The binder covers a surface of the bacterial large ribosomal subunit protein bL21 formed by β-strands and adjoining loops, where nonpolar side chains lie among polar and charged ones. It is a helical minibinder of 76 residues. All structures and effects on binding described here are computed by a model, not measured.

Target sequence: MYAVIETGGKQYRVSPGDTIVVETLAGDAGAAVEFDKVLAIGKDDGELVVGKDVAGAKVKGSIKGHDRAPKILVFKFKRKKQYKKTIGHRQNQTSVTIAEILA

Starting binder: SRQDRTRRAIEAVIPVAEERARRLRDEPEVFGSEEGATYMRTVVNLFFDDVDEFRRNPSSKATMRRLRKLISLLLQ

This is the structural model for those sequences.
């Protein structure tokens, strides 16, 4: 059995025991998290449940840890004189271990 | 064997289903509603994931079961 969840504008196919990396969530390692935006549930017989039939489904997990993506540095050059304008985007990421799917 | 026939049938329809899935991914405006677009995007994403799994493990009964359902949804 698996679920498809949406968080941070991305979709994740998850089963109990999986670890996924998502956009930053609040909480320390070990903290409980819950994903309420469930798009689909795939059953072991191959059936796919979507739409109204997954309303109220939830996916529970726990924070494994946090990490930071490398800062991407973008330079803007004007003429021969270097004009440095740092356009950095540091994406904090959260690893989540999936515990259960409540459907 | 039955399992071999099922595997060959899936292999034969994968190219047609892939073309349909790419069309649906590239032209999301054809759905006419946000809910319909989200549903079909989910089906398309699952289909490509399970095609990859099938190519890695073509004997998996579970993967073939999921693919048959997904292909049926794409081609209906």
């Amino acid at each position: 059995m698996y679920a498809v969840i949406e968080t941070g504008g991305k979709q994740y196919r998850v089963s109990p025991g999986d670890t996924i990396v998502v956009e930053t969530l609040a909480g320390d390692a070990g903290a409980a998290v819950e994903f309420d935006k469930v798009l689909a549930i795939g059953k072991d017989d191959g059936e796919l449940v979507v739409g109204k039939d997954v309303a109220g489904a939830k996916v529970k997990g726990s924070i494994k840890g946090h990490d930071r993506a490398p800062k991407i540095l973008v330079f803007k050059f004007k003429r021969k004189k270097q004009y440095k304008k740092t356009i950095g985007h540091r994406q904090n990421q959260t690893s989540v271990t999936i515990a259960e799917i409540l459907a | 064997s039955r399992q071999d026939r099922t595997r060959r049938a899936i292999e034969a329809v994968i190219p047609v289903a892939e073309e349909r899935a790419r069309r649906l991914r590239d032209e999301p405006e054809v759905f006419g509603s946000e809910e319909g677009a989200t549903y079909m995007r989910t089906v398309v994403n699952l289909f490509f994931d399970d095609v990859d799994e099938f190519r890695r493990n073509p004997s998996s009964k579970a993967t073939m079961r999921r693919l048959r359902k997904l292909i049926s949804l794409l081609l209906q």

Each variant is built on the best design so far, called the parent, and compared with it. Residues belong to the binder unless identified as the target's.

## Variant 1

Tyr39→Gln + Leu46→Phe alters helix 2 of the starting design, which the model cannot place reliably enough to assign contacts. The variant ranks worse. Its placement is also uncertain, so contacts offer no explanation.

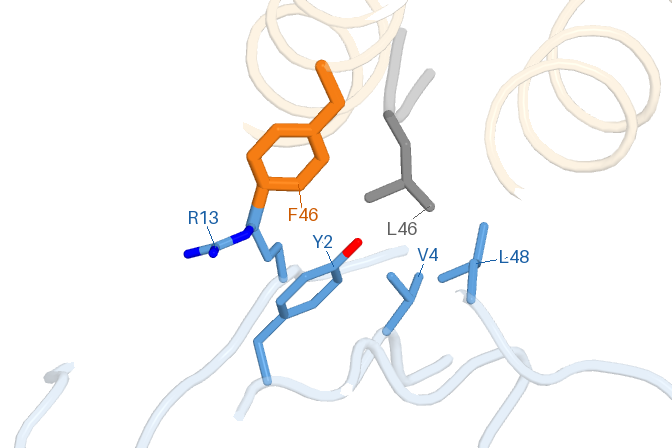
Leu46→Phe near target Tyr2, Val4, Arg13 and Leu48, with the old side chain gray, the new one orange and target residues blue. Each close-up shows one of several predicted models, with close polar atoms joined by dashes; the description keeps to bonds found in a majority of the models.

## Variant 2

Arg65→Asn + Arg66→Ala + Leu73→Met changes helix 3, again without known prior contacts. The variant is expected to be a stronger binder and becomes the parent. In the now defined complex, Asn65 hydrogen-bonds to the backbone of target Asp45 and rests against target Gly46, which Ala66 grazes. Met73 meets target Val50. Removing arginine bulk may let the helix approach, though the three effects are not separated here.

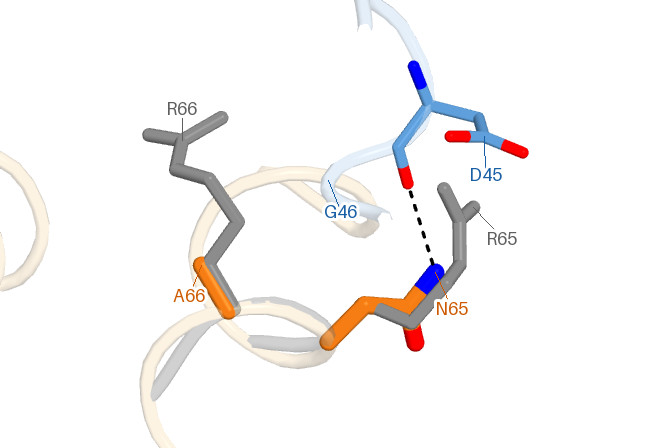
Arg65→Asn + Arg66→Ala near target Asp45 and Gly46, with the old binder superimposed on the new pose.

## Variant 3

Tyr39→Met + Leu46→Phe + Asp49→Asn changes helix 2. In the parent, Tyr39 covers target Val50 and Gly51, Leu46 sits among target Tyr2, Val4, Arg13 and Leu48, and Asp49 forms a salt bridge with target Arg13. The variant ranks worse and loses its defined placement. Crowding at position 46 or the missing charge could contribute.

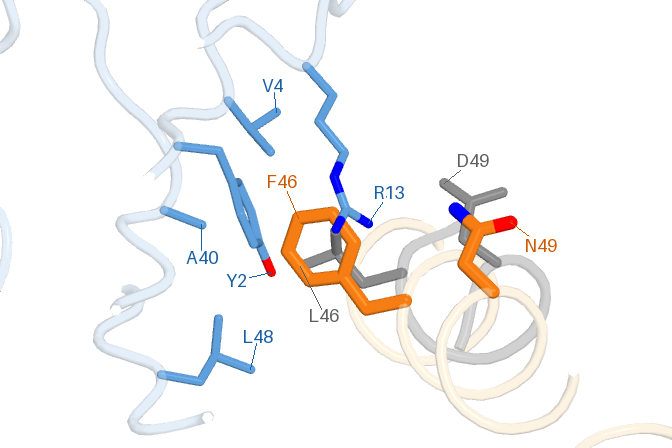
Leu46→Phe + Asp49→Asn, overlaid on the parent's pose, with target Tyr2, Val4, Arg13, Ala40 and Leu48.

## Variant 4

Ala62→Ser + Leu70→Ile + Met73→Gln replaces residues lying against target Asp45, Leu48 and Val50, respectively. A much weaker binder is expected. No reliable complex emerges, perhaps because added polarity and altered branching spoil the fit of helix 3.

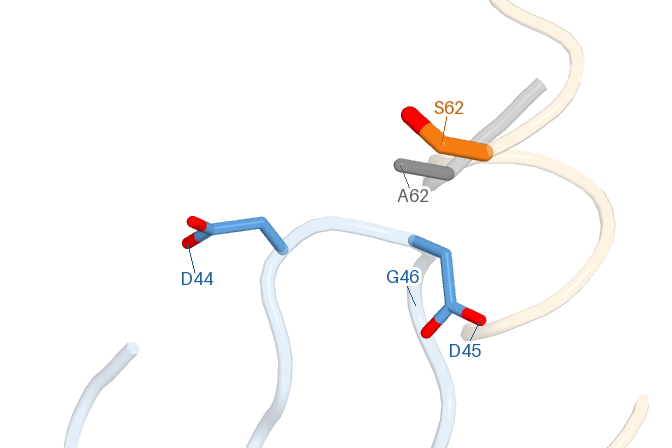
Ala62→Ser, overlaid on the parent's pose, with target Asp44, Asp45 and Gly46.

## Variant 5

Ala66→Arg restores the starting residue where alanine lightly touches target Gly46. The variant ranks worse and cannot be placed with certainty. This suggests that alanine contributed to the gain in variant 2, possibly because a long, charged side chain fits poorly here.

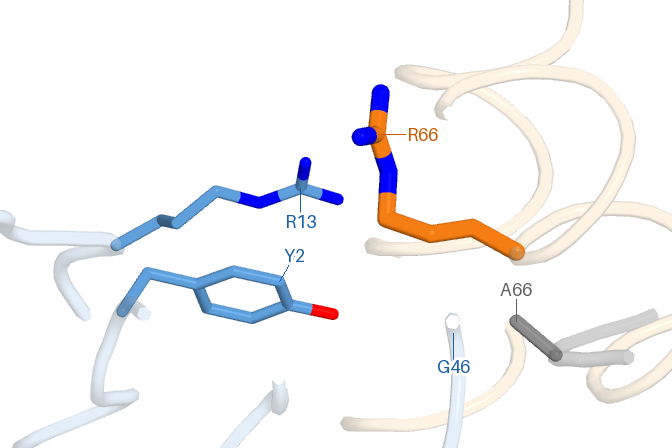
Ala66→Arg with target Tyr2, Arg13 and Gly46.

## Variant 6

Ala66→His puts an aromatic ring at the same light contact with target Gly46. The result is expected to be a weaker binder. Its position on the target is unresolved, and the rigid ring may be hard to accommodate near the target backbone.

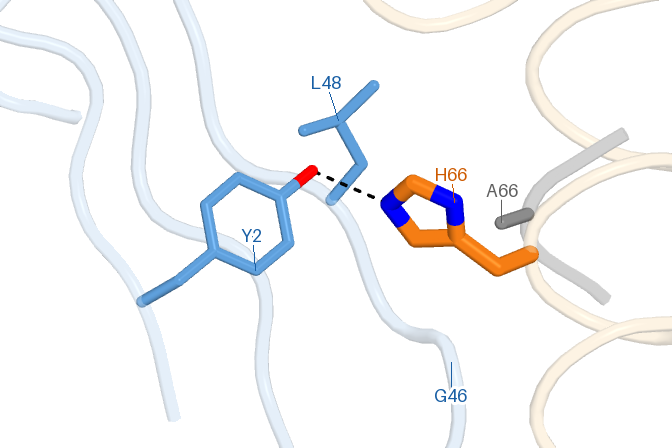
Ala66→His with target Tyr2, Gly46 and Leu48.

## Variant 7

Thr42→Ile replaces a helix 2 residue that contacts target Val4 and Leu39 and hydrogen-bonds to target Gln11. It ranks worse, with no dependable binding geometry. Isoleucine keeps the branched shape but is larger and lacks the hydroxyl, so the hydrogen bond probably matters.

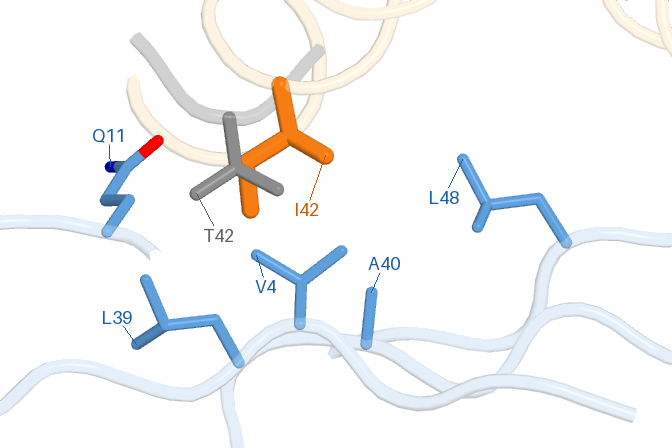
Thr42→Ile with target Val4, Gln11, Leu39, Ala40 and Leu48.

## Variant 8

Asn65→Tyr exchanges the residue that bonds to the backbone of target Asp45 and touches target Gly46. The variant ranks far worse, and its placement is uncertain. A broad, rigid ring may suit this edge of the target loop poorly.

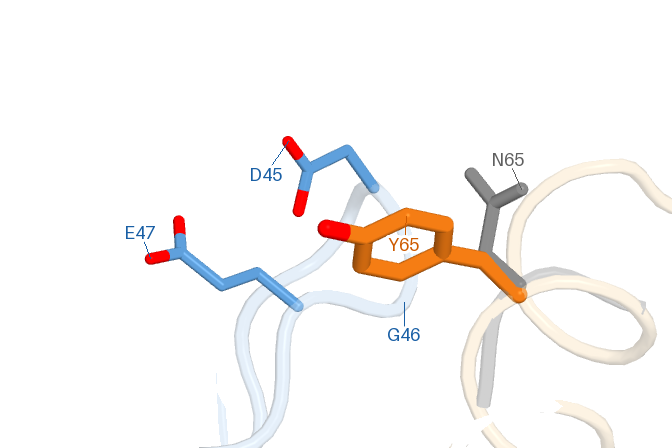
Asn65→Tyr, overlaid on the parent's pose, with target Asp45, Gly46 and Glu47.

## Variant 9

Arg41→Ser + Leu46→Ala + Met73→Ile spans both contacting helices. Arg41 brushes target Glu6 and Gln11, Leu46 occupies the patch around target Val4, and Met73 meets target Val50. This is expected to be a far weaker binder. The model settles on no clear complex. A cavity at position 46 is a plausible cause, but is not tested alone.

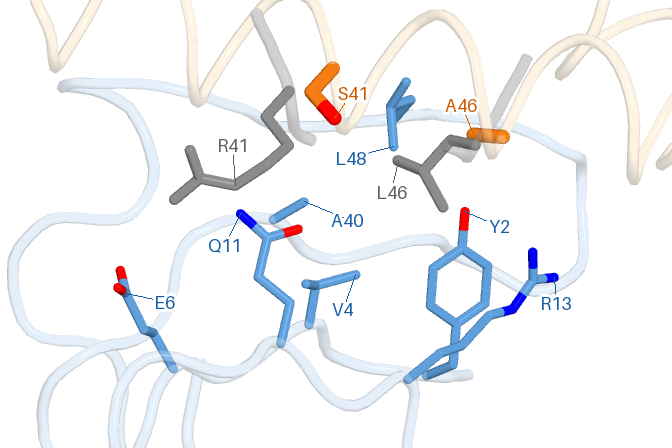
Arg41→Ser + Leu46→Ala, overlaid on the parent's pose, with target Tyr2, Val4, Glu6, Gln11, Arg13, Ala40 and Leu48.

## Variant 10

Asn65→Arg returns the starting residue to the position contacting target Gly46 and the backbone of target Asp45. The variant ranks far better and is carried forward. Arg65 lies along target Asp45, Gly46 and Glu47 and forms a salt bridge with that aspartate. Its flexible chain likely supplies useful packing as well as a charge suited to this acidic stretch.

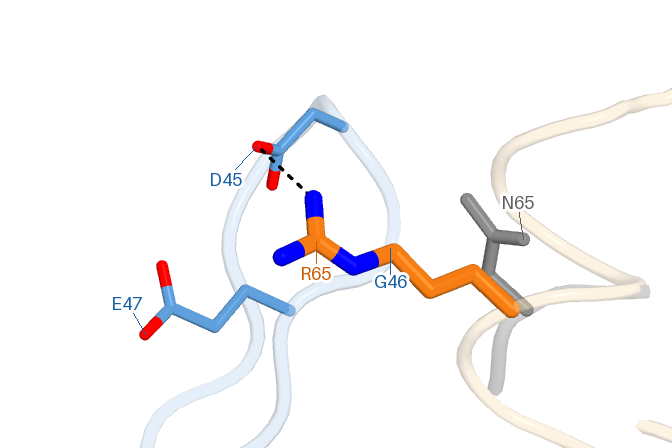
Asn65→Arg with target Asp45, Gly46 and Glu47.

## Variant 11

Ala66→Arg is now made in the new parent, where Ala66 sits against target Gly46 and their backbones share a hydrogen bond. A much weaker binder is expected, and the defined placement disappears. The close backbone approach probably leaves arginine no favorable orientation.

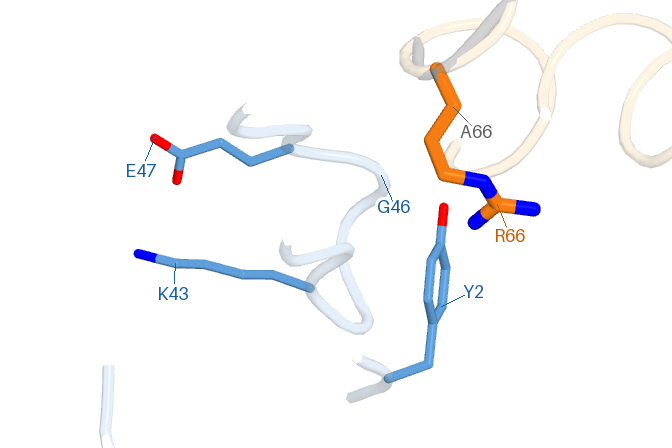
Ala66→Arg, overlaid on the parent's pose, with target Tyr2, Lys43, Gly46 and Glu47.

## Variant 12

Arg2→Glu + Asp49→Glu + Ala66→Gln changes a helix 1 residue without lasting target contact, a salt bridge partner of target Arg13, and the alanine against target Gly46. The ranking is essentially unchanged, and the parent stays. Glu49 keeps the salt bridge, while Gln66 hydrogen-bonds to target Tyr2 and contacts target Gly46 and Leu48. Leu46 loses contact with target Arg13. Position 66 can thus hold a larger residue, perhaps if it is flexible and neutral.

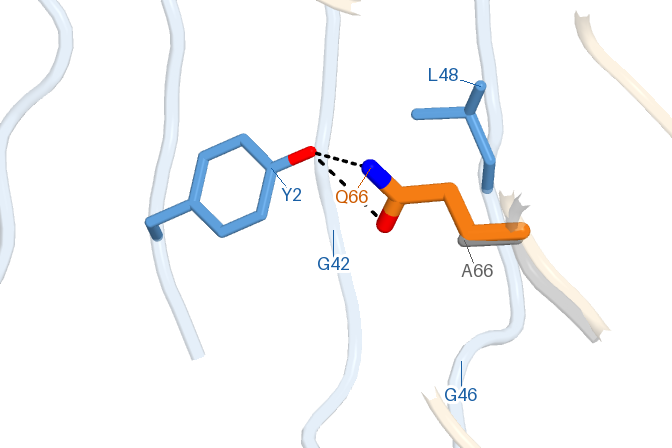
Ala66→Gln with target Tyr2, Gly42, Gly46 and Leu48.

## Variant 13

Val30→Ala + Arg41→Gln alters a loop residue with no persistent target contact and a helix 2 residue that skims target Glu6 and Gln11. The variant is expected to be a much stronger binder and becomes the parent. Gln41 settles against target Gln11, Thr42 gains contact with target Val50, and Ala30 stays off the interface. The shorter, neutral glutamine may seat helix 2 better, although the loop substitution could also contribute.

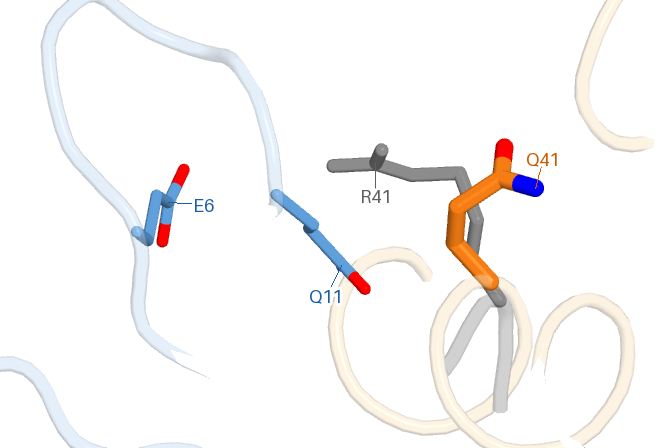
Arg41→Gln with target Glu6 and Gln11.

## Variant 14

Leu70→Arg introduces a charge where helix 3 rests on target Leu48. It ranks far worse. The binder adopts a different pose in which Arg70 has no consistent target partner, suggesting that the nonpolar leucine pairing helps hold the helix in place.

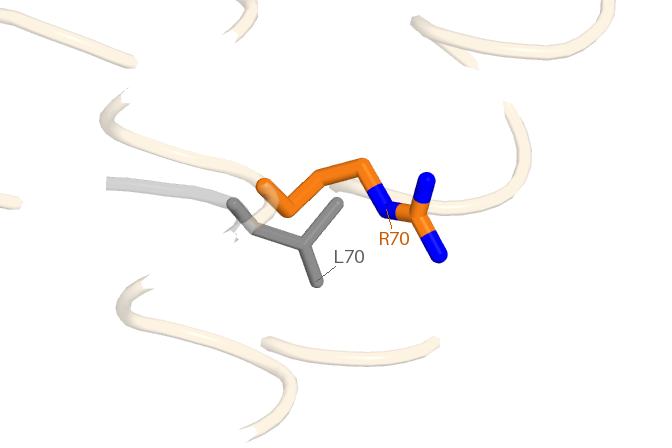
Leu70→Arg, with the old binder superimposed on the new pose and no target residue near enough to draw.

## Variant 15

Glu18→Met + Gln41→Arg changes a helix 1 residue outside the interface and the glutamine against target Gln11. The variant is expected to be a far weaker binder. Arg41 only grazes target Gln11, Thr42 parts from target Val50, and Asp50 loses its salt bridge with target Arg13. This supports a role for Gln41 in seating helix 2, still without isolating it.

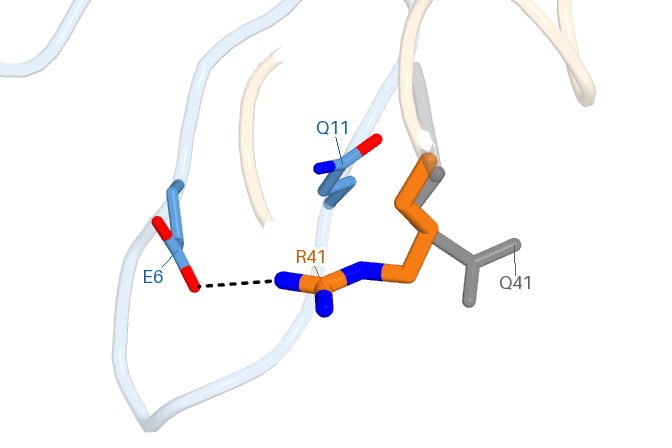
Gln41→Arg with target Glu6 and Gln11.

## Variant 16

Arg65→Glu reverses the charge lying along target Asp45, Gly46 and Glu47. It ranks far worse. Glu65 makes only glancing contact with target Asp45 and Gly46, while Gln41, Leu46 and Ala66 lose their respective contacts with target Gln11, Leu48 and Gly46. Repulsion from the acidic stretch likely loosens both helices.

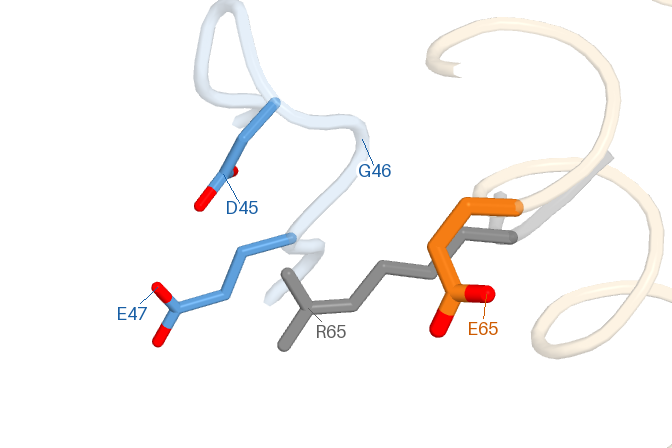
Arg65→Glu with target Asp45, Gly46 and Glu47.

## Variant 17

Gln41→Arg + Ala66→Arg restores two starting residues at the contacts with target Gln11 and Gly46. The model expects a much weaker binder and finds no reliable placement. This agrees with earlier results for arginine at both positions, though their shares are unknown.

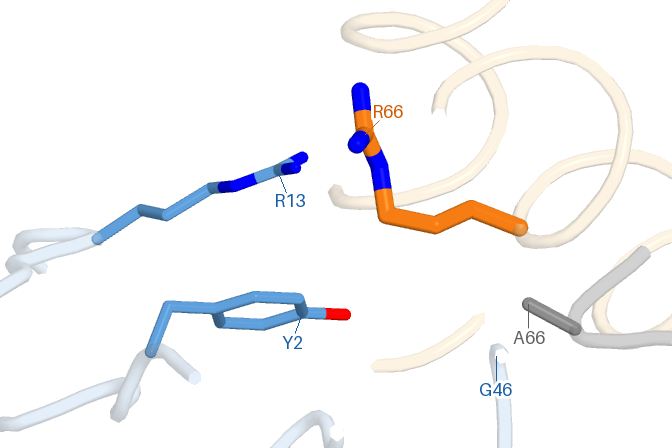
Ala66→Arg with target Tyr2, Arg13 and Gly46.

## Variant 18

Asp50→Glu + Arg65→Leu changes residues that form salt bridges with target Arg13 and Asp45, respectively. The variant ranks about level with the parent, which is retained. Glu50 preserves its bridge, whereas Leu65 touches only target Gly46, which Ala66 no longer contacts. A positive charge at position 65 therefore appears dispensable, unless Glu50 offsets its loss.

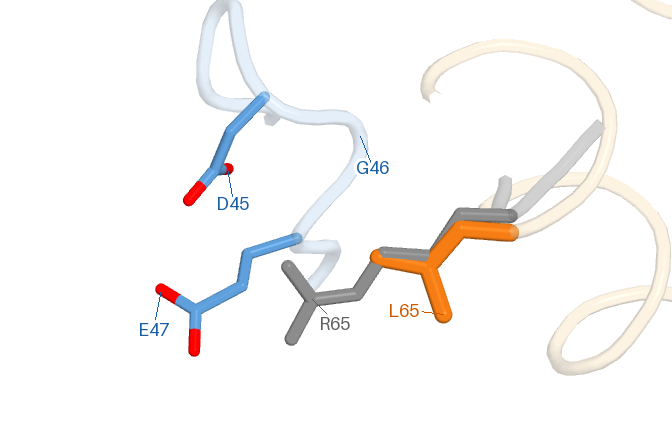
Arg65→Leu with target Asp45, Gly46 and Glu47.

## Final design and target preferences

The best design is variant 13: SRQDRTRRAIEAVIPVAEERARRLRDEPEAFGSEEGATYMQTVVNLFFDDVDEFRRNPSSKATMRALRKLISMLLQ

It carries Val30→Ala + Arg41→Gln + Arg66→Ala + Leu73→Met, ranks far better than the start, and has a confidently predicted interface.

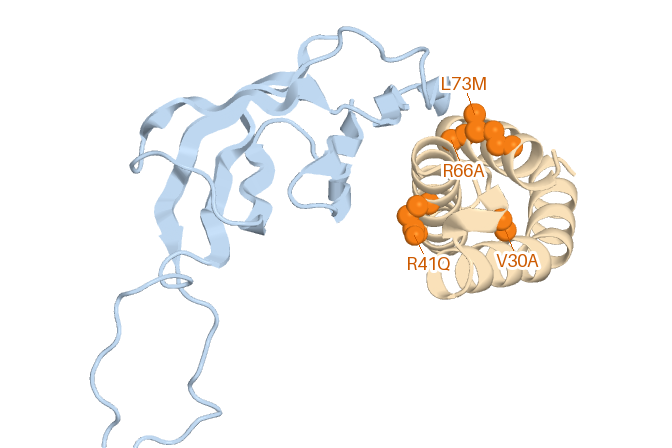
The final complex, with the target pale blue, the binder pale orange and side chains that differ from the start as orange spheres.

The predictions favor nonpolar coverage of the target's strands by helices 2 and 3. Leu46 sits among target Tyr2, Val4, Arg13 and Leu48, Leu70 meets target Leu48, and Tyr39 and Met73 cover target Val50. Of these binder positions, only 70 is tested alone. Polar contacts surround this patch: Thr42 and the Thr38 backbone hydrogen-bond to target Gln11, with neutral Gln41 alongside, and Lys69 bonds to the backbone of target Leu48. Positions 49 and 50 pair with target Arg13, and either aspartate or glutamate appears to serve.

Along target Asp45 to Glu47, the favored design has Ala62, Arg65 and Ala66, with leucine at 65 and glutamine at 66 tolerated in the combinations tried. The predictions disfavor glutamate, tyrosine or asparagine at 65, arginine or histidine at 66, isoleucine at 42, arginine at 70 and probably at 41. Every variant that resizes Leu46 also ranks worse, though always alongside other substitutions.